User: The target is ABC-three component system middle component 6 from Brevibacillus. Its largely helical site mixes greasy side chains with polar and charged ones, so how can an antibody Fv cover the former while satisfying the latter?

Target: MKLTPNKHFNVQKSLLVKTTFLINILVSEPYVKFDELYRRYIAKDSGNDFKSFILALDLLFVLGKIRYFKDNDTIGLIINETK

Starting Fv: VH: QVQLVQSGAEVKKPGSSVKVSCKASGYTFSDYLMHWVRQAPGQGLEWIGYIFPLFGVAEYNQKFKDKATITADESTNTAYMELSSLRSEDTAVYYCARLQAESNYWGQGTLVTVSS VL: DIQMTQSPSTLSASVGDRVTITCSASSSVSNVHWYQQKPGKAPKLLIYTTSNLASGVPARFSGSGSGTEFTLTISSLQPDDFATYYCHQMGGSPSTFGQGTKVEVK

Predicted starting complex, target first:
Amino acid sequence: MKLTPNKHFNVQKSLLVKTTFLINILVSEPYVKFDELYRRYIAKDSGNDFKSFILALDLLFVLGKIRYFKDNDTIGLIINETK
Amino acid sequence: QVQLVQSGAEVKKPGSSVKVSCKASGYTFSDYLMHWVRQAPGQGLEWIGYIFPLFGVAEYNQKFKDKATITADESTNTAYMELSSLRSEDTAVYYCARLQAESNYWGQGTLVTVSS
Amino acid sequence: DIQMTQSPSTLSASVGDRVTITCSASSSVSNVHWYQQKPGKAPKLLIYTTSNLASGVPARFSGSGSGTEFTLTISSLQPDDFATYYCHQMGGSPSTFGQGTKVEVK
Repeated sequence: MKLTPNKHFNVQKSLLVKTTFLINILVSEPYVKFDELYRRYIAKDSGNDFKSFILALDLLFVLGKIRYFKDNDTIGLIINETK
Repeated sequence: QVQLVQSGAEVKKPGSSVKVSCKASGYTFSDYLMHWVRQAPGQGLEWIGYIFPLFGVAEYNQKFKDKATITADESTNTAYMELSSLRSEDTAVYYCARLQAESNYWGQGTLVTVSS
Repeated sequence: DIQMTQSPSTLSASVGDRVTITCSASSSVSNVHWYQQKPGKAPKLLIYTTSNLASGVPARFSGSGSGTEFTLTISSLQPDDFATYYCHQMGGSPSTFGQGTKVEVK
């Protein structure tokens, strides 16, 4: 994910930091309840809010890195292991 | 198979710096966090930080924020950790690791010895 | 920082003994992972997410706990089990390890 340097680059970099924190949680716990993931996201930084949480999840979803498990309202990383 | 191969042991003087490499193979390097962990002689394990190569974003244990710099080169599937202003208490084995809940892969470790 | 304190720090045991190692967190954590380490080697994952046995790990190892108290149990110690054991939490920042428990021959 490469961006042209400017004001928008700085805003997008902040989102990438927040998104990477979500990845860190999801790699340590294969399945996390949606509300539990949000609770931990909020606890990390007082500036974290629901809007940025959804943007970070949307980014991970668009990149094909997460999936949603409807049956138990959980999120997990998609693992693309090479043999 | 997943493999993490680290650079060789280093002997350094106080005040110098060292750059440890960790070459990954057998998986899509950019898709996983790479962690760095150290272990001083006779001591326990201490987490330094991680990098997500896809984003180029690194996060650090606050203790190491001014000591360590973690980077990644996607073109060579290699993660790096540079330690600056080395002191004797930085003598340790340094590991890279891919820490996924179900599966862990660790490098062989790199001994960095800091002595005058 | 969430401090992980293991007990005991050193444990002398014989083959066949039931071994119990505890890990106490200074504040609540969602899960703990357990590692085995032998001299000169990288840590090896034993238990992930508190109670799940990692691939290739013998069934005599088990884990349990929640909140601030977690336990690793070896039901019948084998010669290969003399090693140092670490608990690890990854949910907090920074991620932290316990100080280690050395299991040695009685």

Expert: Initially, heavy CDR-H2 lies against the target helix bearing Leu16, Thr20 and Ile23, while heavy Asp31 and Arg98 pair with target Lys65 and Glu81. Numbering is sequential along each chain. All structures and binding outcomes here are predictions, with no measurements behind them.

User: Does heavy p.Ser103Tyr, in CDR-H3, reduce the hold on the target?

Expert: No, the predicted hold is about the same. Serine grazes target Glu81, whereas tyrosine rests against Ile79, Glu81 and Lys83. Heavy Glu102 also pairs with target Lys83, but heavy Ala101 leaves target Pro30. The starting design remains the reference, our best so far.

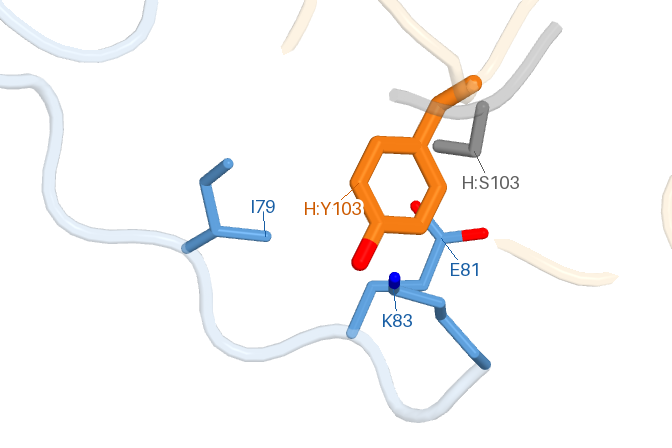
Heavy p.Ser103Tyr near target Ile79, Glu81 and Lys83, with the old side chain gray, the new orange and target residues blue. In every panel, a dashed line is a polar contact in that particular model; the discussion ignores those that don't recur across predictions.

User: How does heavy p.Asp31Ser, in CDR-H1, compare with the reference?

Expert: Its predicted affinity matches closely. The salt bridge to target Lys65 gives way to a backbone hydrogen bond, suggesting that the charge is dispensable. The reference stands.

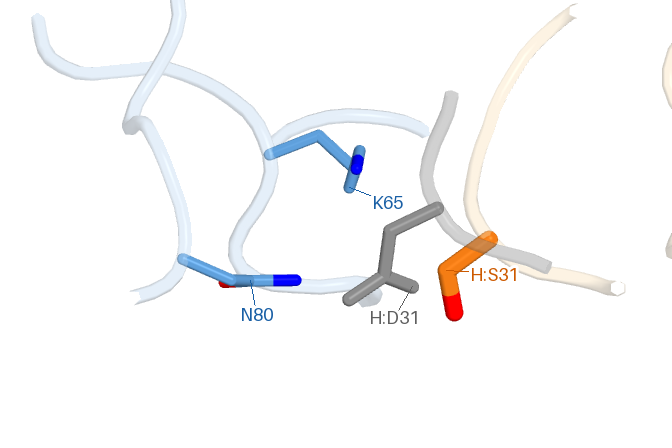
Heavy p.Asp31Ser near target Lys65 and Asn80.

User: Does heavy p.Tyr27Leu, in CDR-H1, gain or lose affinity?

Expert: Neither, by prediction, so it is not kept. Tyrosine only brushes target Thr82, and leucine has no lasting contact. The pose shifts and light Ser30 loses its hydrogen bond to target Arg40, without evident cost.

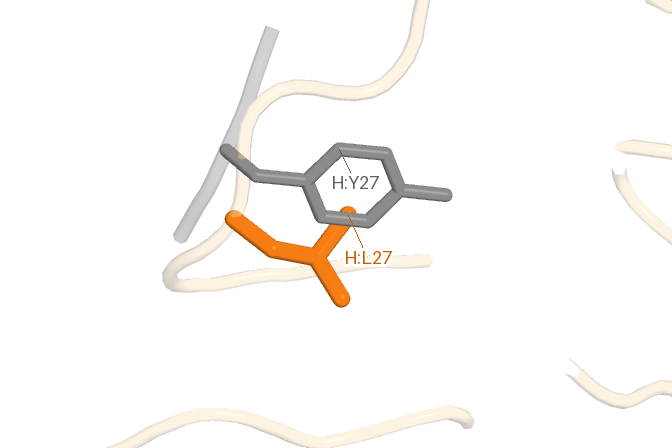
Heavy p.Tyr27Leu, with the old binder laid onto the new pose and no target residue close enough to draw.

User: Is heavy p.Phe52Leu, in CDR-H2, worse at binding than the reference?

Expert: Yes, it is predicted to be far worse, and is dropped. Phenylalanine sits against target Ile23, while the variant has no reliable pose. Leucine is also hydrophobic, so the ring's flat shape may be what matters.

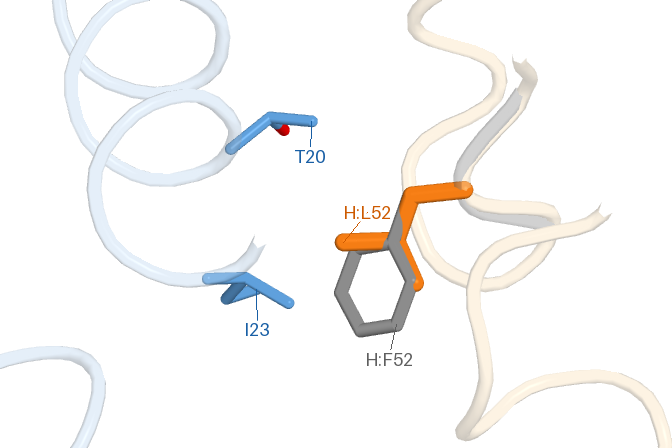
Heavy p.Phe52Leu laid onto the earlier pose, near target Thr20 and Ile23.

User: How does light p.Met90Ser, in CDR-L3, affect recognition?

Expert: Modelled recognition looks essentially the same, so methionine stays. Its packing against target Ser28 is replaced by a backbone hydrogen bond to Asn24, and light Ser30 and Asn31 bond to target Glu36 and Glu29. These polar gains may offset the lost packing.

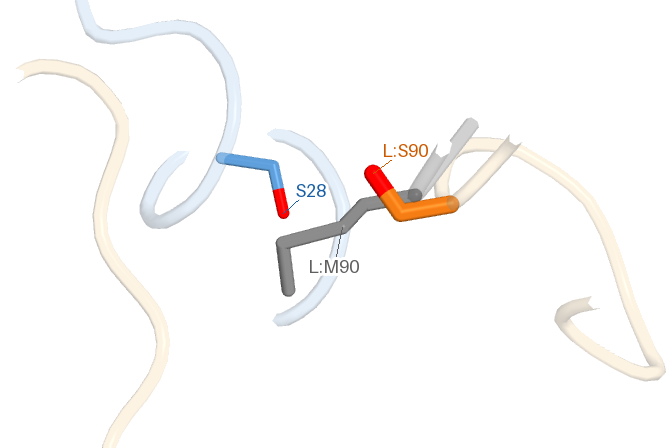
Light p.Met90Ser near target Ser28.

User: Could heavy p.Gly26Leu, in CDR-H1, weaken the interaction?

Expert: Unlikely; it is expected to stay similar. Glycine skims target Thr82 and leucine finds no stable partner, so this position seems peripheral. Although heavy Phe52 reaches target Thr20 and light Asn31 bonds to target Glu29, the reference stands.

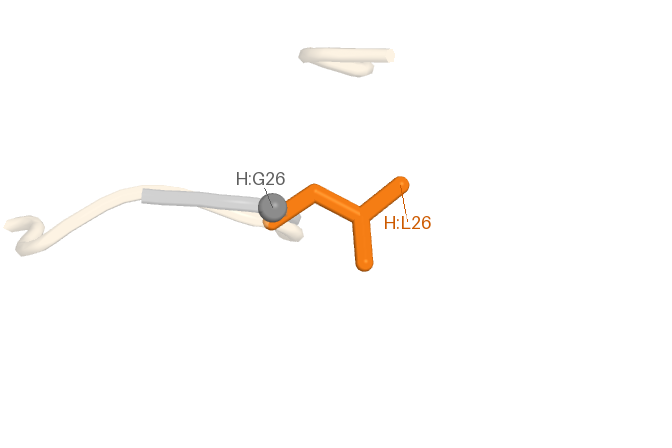
Heavy p.Gly26Leu, with no target residue close enough to draw.

User: Does heavy p.Asp31Trp loosen the hold?

Expert: Yes, the predicted hold is reduced, and aspartate stays. The reference pairs it with target Lys65, but the variant cannot be placed with confidence. Since serine is tolerated, tryptophan's bulk is a likelier cause than the missing charge.

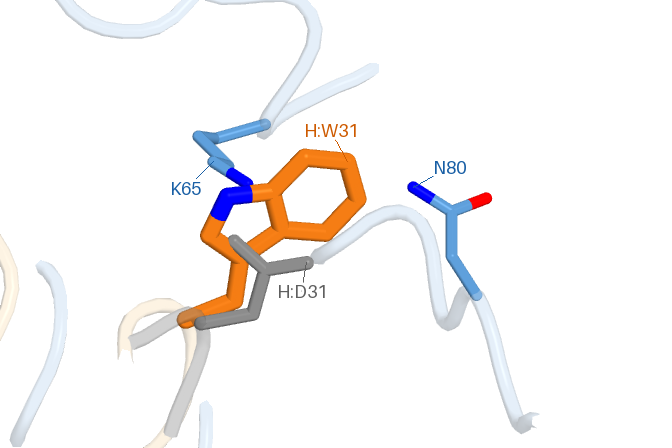
Heavy p.Asp31Trp laid onto the earlier pose, near target Lys65 and Asn80.

User: How does heavy p.Phe52Arg compare with the reference?

Expert: It falls far short in predicted affinity and is discarded. Its pose is uncertain, but arginine would put a flexible, charged group where the ring meets target Ile23, probably a poor match for that nonpolar surface.

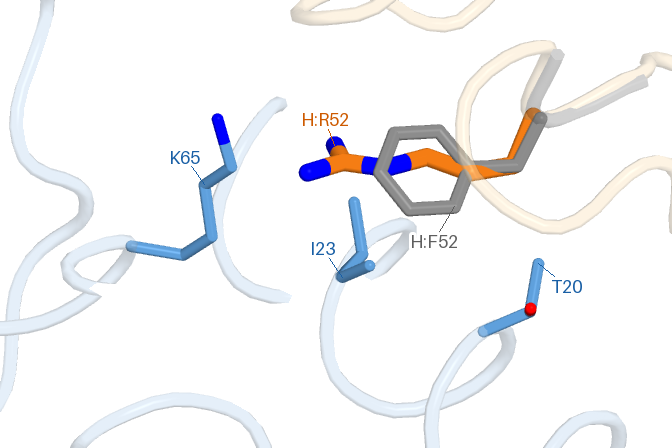
Heavy p.Phe52Arg laid onto the earlier pose, near target Thr20, Ile23 and Lys65.

User: Does heavy p.Val57Ser, in CDR-H2, gain or lose affinity?

Expert: It loses predicted affinity, so valine stays. Valine nestles against target Leu16, Val17 and Thr20. The variant has no dependable pose, and serine is presumably too small and polar to cover that patch.

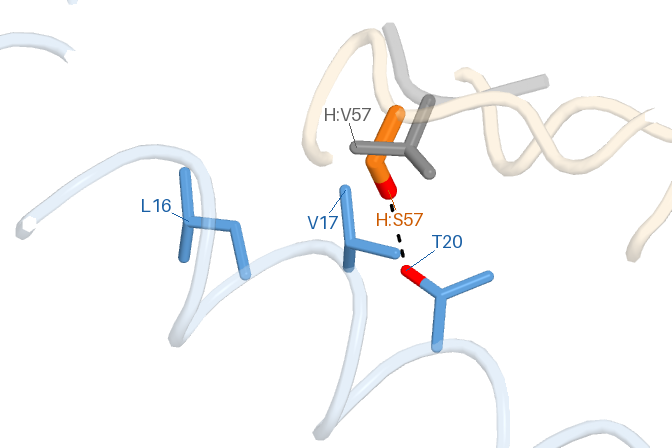
Heavy p.Val57Ser near target Leu16, Val17 and Thr20.

User: Is heavy p.His35Tyr, in CDR-H1, a worse binder?

Expert: Yes, far worse by prediction, and it is not kept. Histidine scarcely meets target Asn24, and the variant's placement is unresolved. So faint a contact does not explain the drop, though a larger ring might crowd the base of the loops.

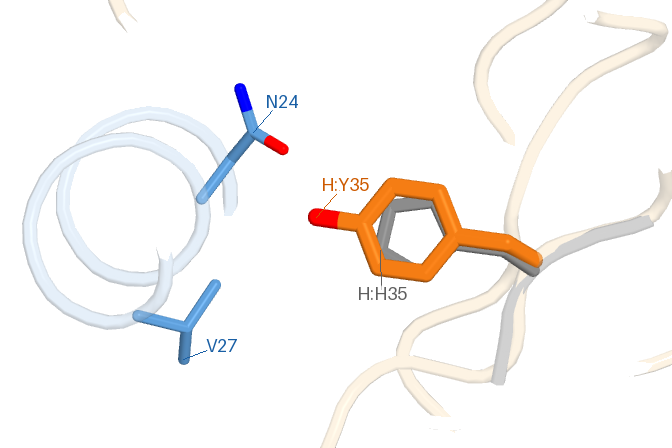
Heavy p.His35Tyr laid onto the earlier pose, near target Asn24 and Val27.

User: What does light p.Gly91Gln, in CDR-L3, do to recognition?

Expert: Predicted recognition hardly changes. Glycine grazes target Arg40, and glutamine merely grazes Arg40 and Phe21. Light Ser30 and Asn31 gain hydrogen bonds to target Glu36 and Glu29, again without benefit, so the reference stands.

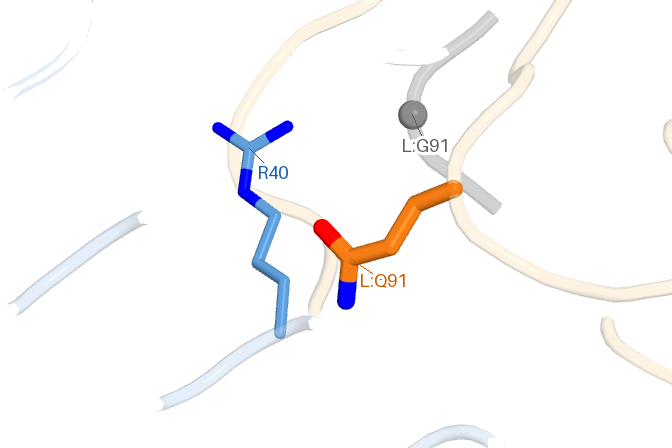
Light p.Gly91Gln near target Arg40.

User: Could light p.His33Asp, in CDR-L1, weaken the interaction?

Expert: Unlikely; modelled binding stays similar, and histidine is retained. It has only a marginal contact with target Ser28, so aspartate, with no persistent contact, probably gives up little. Light Ser93 newly touches target Lys44.

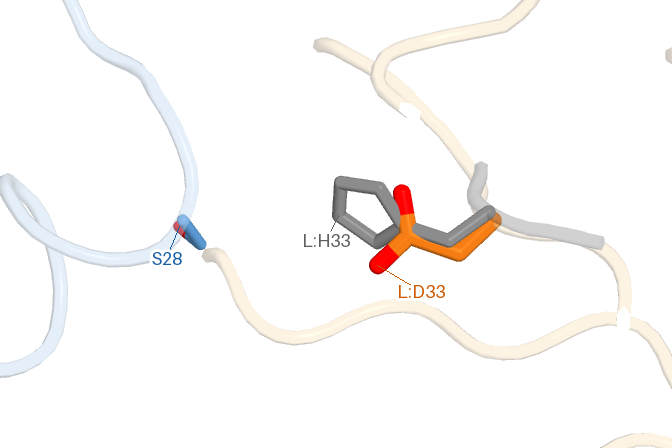
Light p.His33Asp near target Ser28.

User: Does light p.Gly92Tyr, in CDR-L3, reduce the hold?

Expert: No, the predicted hold becomes firmer, making this the new reference. Glycine has no regular partner, whereas tyrosine lies against target Arg40, and the backbone of light Gly91 bonds to that arginine too. Aromatic rings suit arginine's long chain and flat charged tip, which may explain the gain.

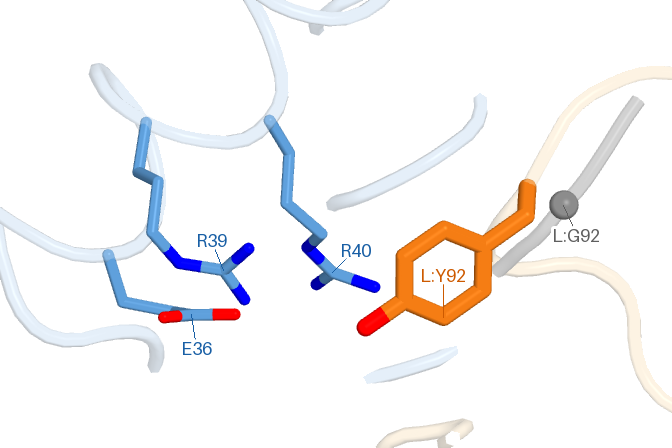
Light p.Gly92Tyr near target Glu36, Arg39 and Arg40.

User: How does heavy p.Phe52Tyr compare with this reference?

Expert: It matches closely in computed affinity and is not adopted. Both rings cover target Thr20 and Ile23. Alongside the leucine and arginine results, this suggests that the position needs an aromatic ring and tolerates a hydroxyl.

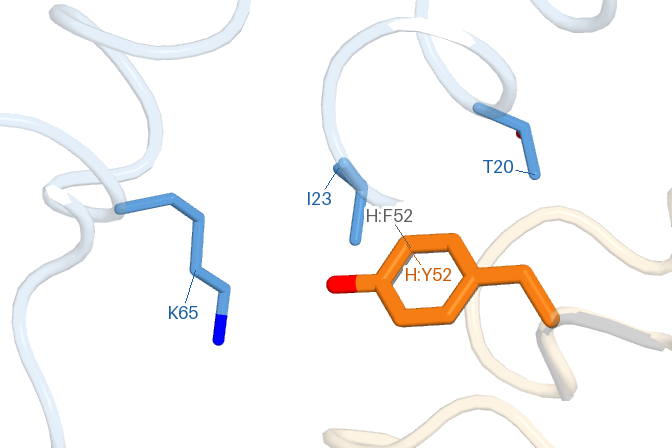
Heavy p.Phe52Tyr near target Thr20, Ile23 and Lys65.

User: Does light p.Gly91Pro gain or lose affinity?

Expert: Neither; predicted affinity is about level, so glycine stays. The backbone hydrogen bond switches from target Arg40 to Asn24, and proline touches target Ile25 and Ser28. Light His33 and Tyr92 bond to target Ser28 and Arg40. As with glutamine, extra contacts bring no clear advantage.

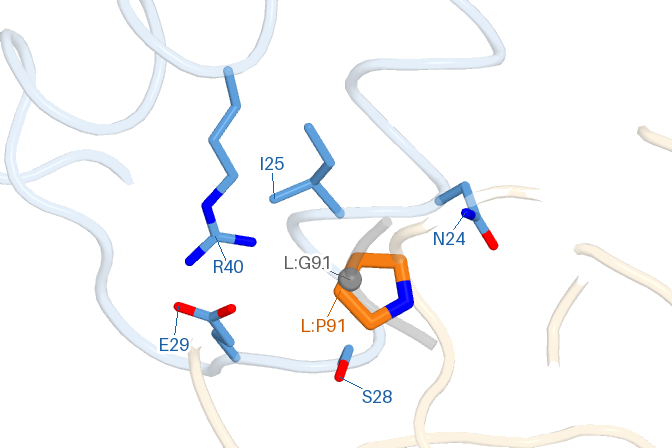
Light p.Gly91Pro near target Asn24, Ile25, Ser28 and Arg40.

User: Is heavy p.Glu102Arg, in CDR-H3, worse at binding than the reference?

Expert: No, it is predicted to be better and becomes the reference. Glutamate makes no consistent contact, while the longer arginine hydrogen-bonds to target Thr82. Heavy Gln100 also bonds to target Asn80 and the Ile79 backbone, though light Gly91 releases target Arg40. The gain may come from the whole loop fitting better.

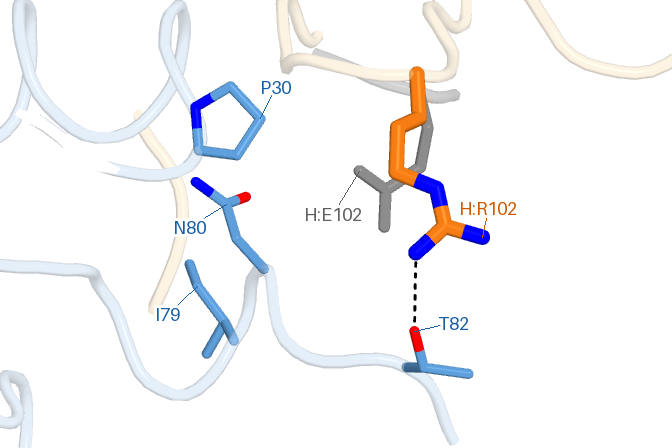
Heavy p.Glu102Arg near target Pro30, Ile79, Asn80 and Thr82.

User: How does heavy p.Tyr50Asn, in CDR-H2, affect recognition?

Expert: Predicted recognition improves, and this step sets a new reference. Tyrosine leans on target Thr20 and Asn24, whereas asparagine hydrogen-bonds to Asn24. Heavy Leu33 reaches target Val27 and light Gly91 regains target Arg40, although heavy Phe52 leaves target Thr20 and light Met90 loses a backbone bond to target Asn24. A compact amide plausibly suits Asn24 better than a covering ring.

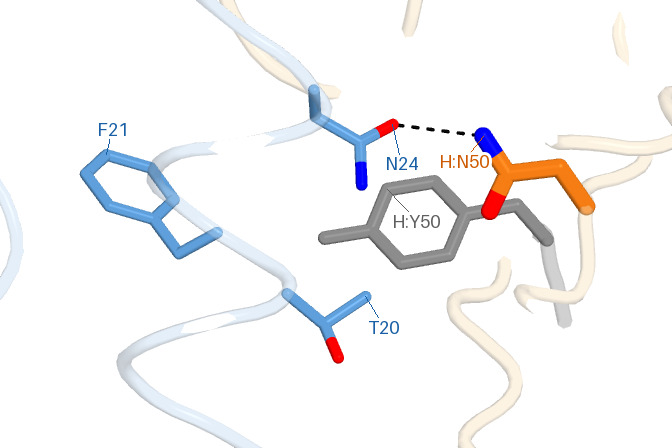
Heavy p.Tyr50Asn near target Thr20, Phe21 and Asn24.

User: Could heavy p.Gln100Glu, in CDR-H3, weaken the interaction?

Expert: Yes, it is predicted to, so glutamine stays. Both residues touch target Val27, but glutamate loses the hydrogen bonds to target Asn80 and the Ile79 backbone. The likely reason is that an amide can donate hydrogen bonds and a carboxylate cannot.

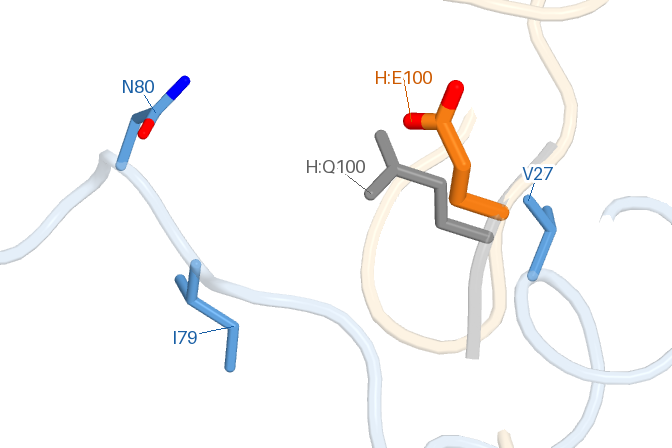
Heavy p.Gln100Glu near target Val27, Ile79 and Asn80.

User: Which design is best overall?

Expert: It is light p.Gly92Tyr + heavy p.Glu102Arg + heavy p.Tyr50Asn, predicted to bind far better than the start, with a confidently modelled interface.

Its sequences: VH: QVQLVQSGAEVKKPGSSVKVSCKASGYTFSDYLMHWVRQAPGQGLEWIGNIFPLFGVAEYNQKFKDKATITADESTNTAYMELSSLRSEDTAVYYCARLQARSNYWGQGTLVTVSS VL: DIQMTQSPSTLSASVGDRVTITCSASSSVSNVHWYQQKPGKAPKLLIYTTSNLASGVPARFSGSGSGTEFTLTISSLQPDDFATYYCHQMGYSPSTFGQGTKVEVK

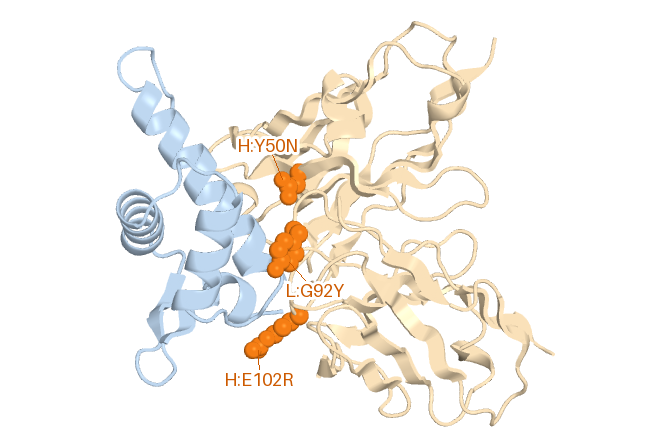
The final complex, with the target pale blue, the binder pale orange and the side chains that differ from the start as orange spheres.

User: What does this target want from a binder?

Expert: The predictions favor a hydrophobic core, with phenylalanine or tyrosine at heavy 52 against target Ile23 and valine at heavy 57 against target Leu16 and Val17. Heavy Leu33 and Phe55 complete that core, though neither is varied here.

Around it, they favor asparagine at heavy 50 for target Asn24, glutamine at heavy 100 for target Ile79 and Asn80, and tyrosine at light 92 against target Arg40. Arginine is preferred to glutamate at heavy 102, although its bond to target Thr82 is not among the final design's contacts.

They disfavor leucine or arginine at heavy 52, serine at heavy 57, bulky rings at heavy 31 or 35, and a carboxylate at heavy 100. Simply adding contacts, as at heavy 103 or light 91, brings no predicted gain.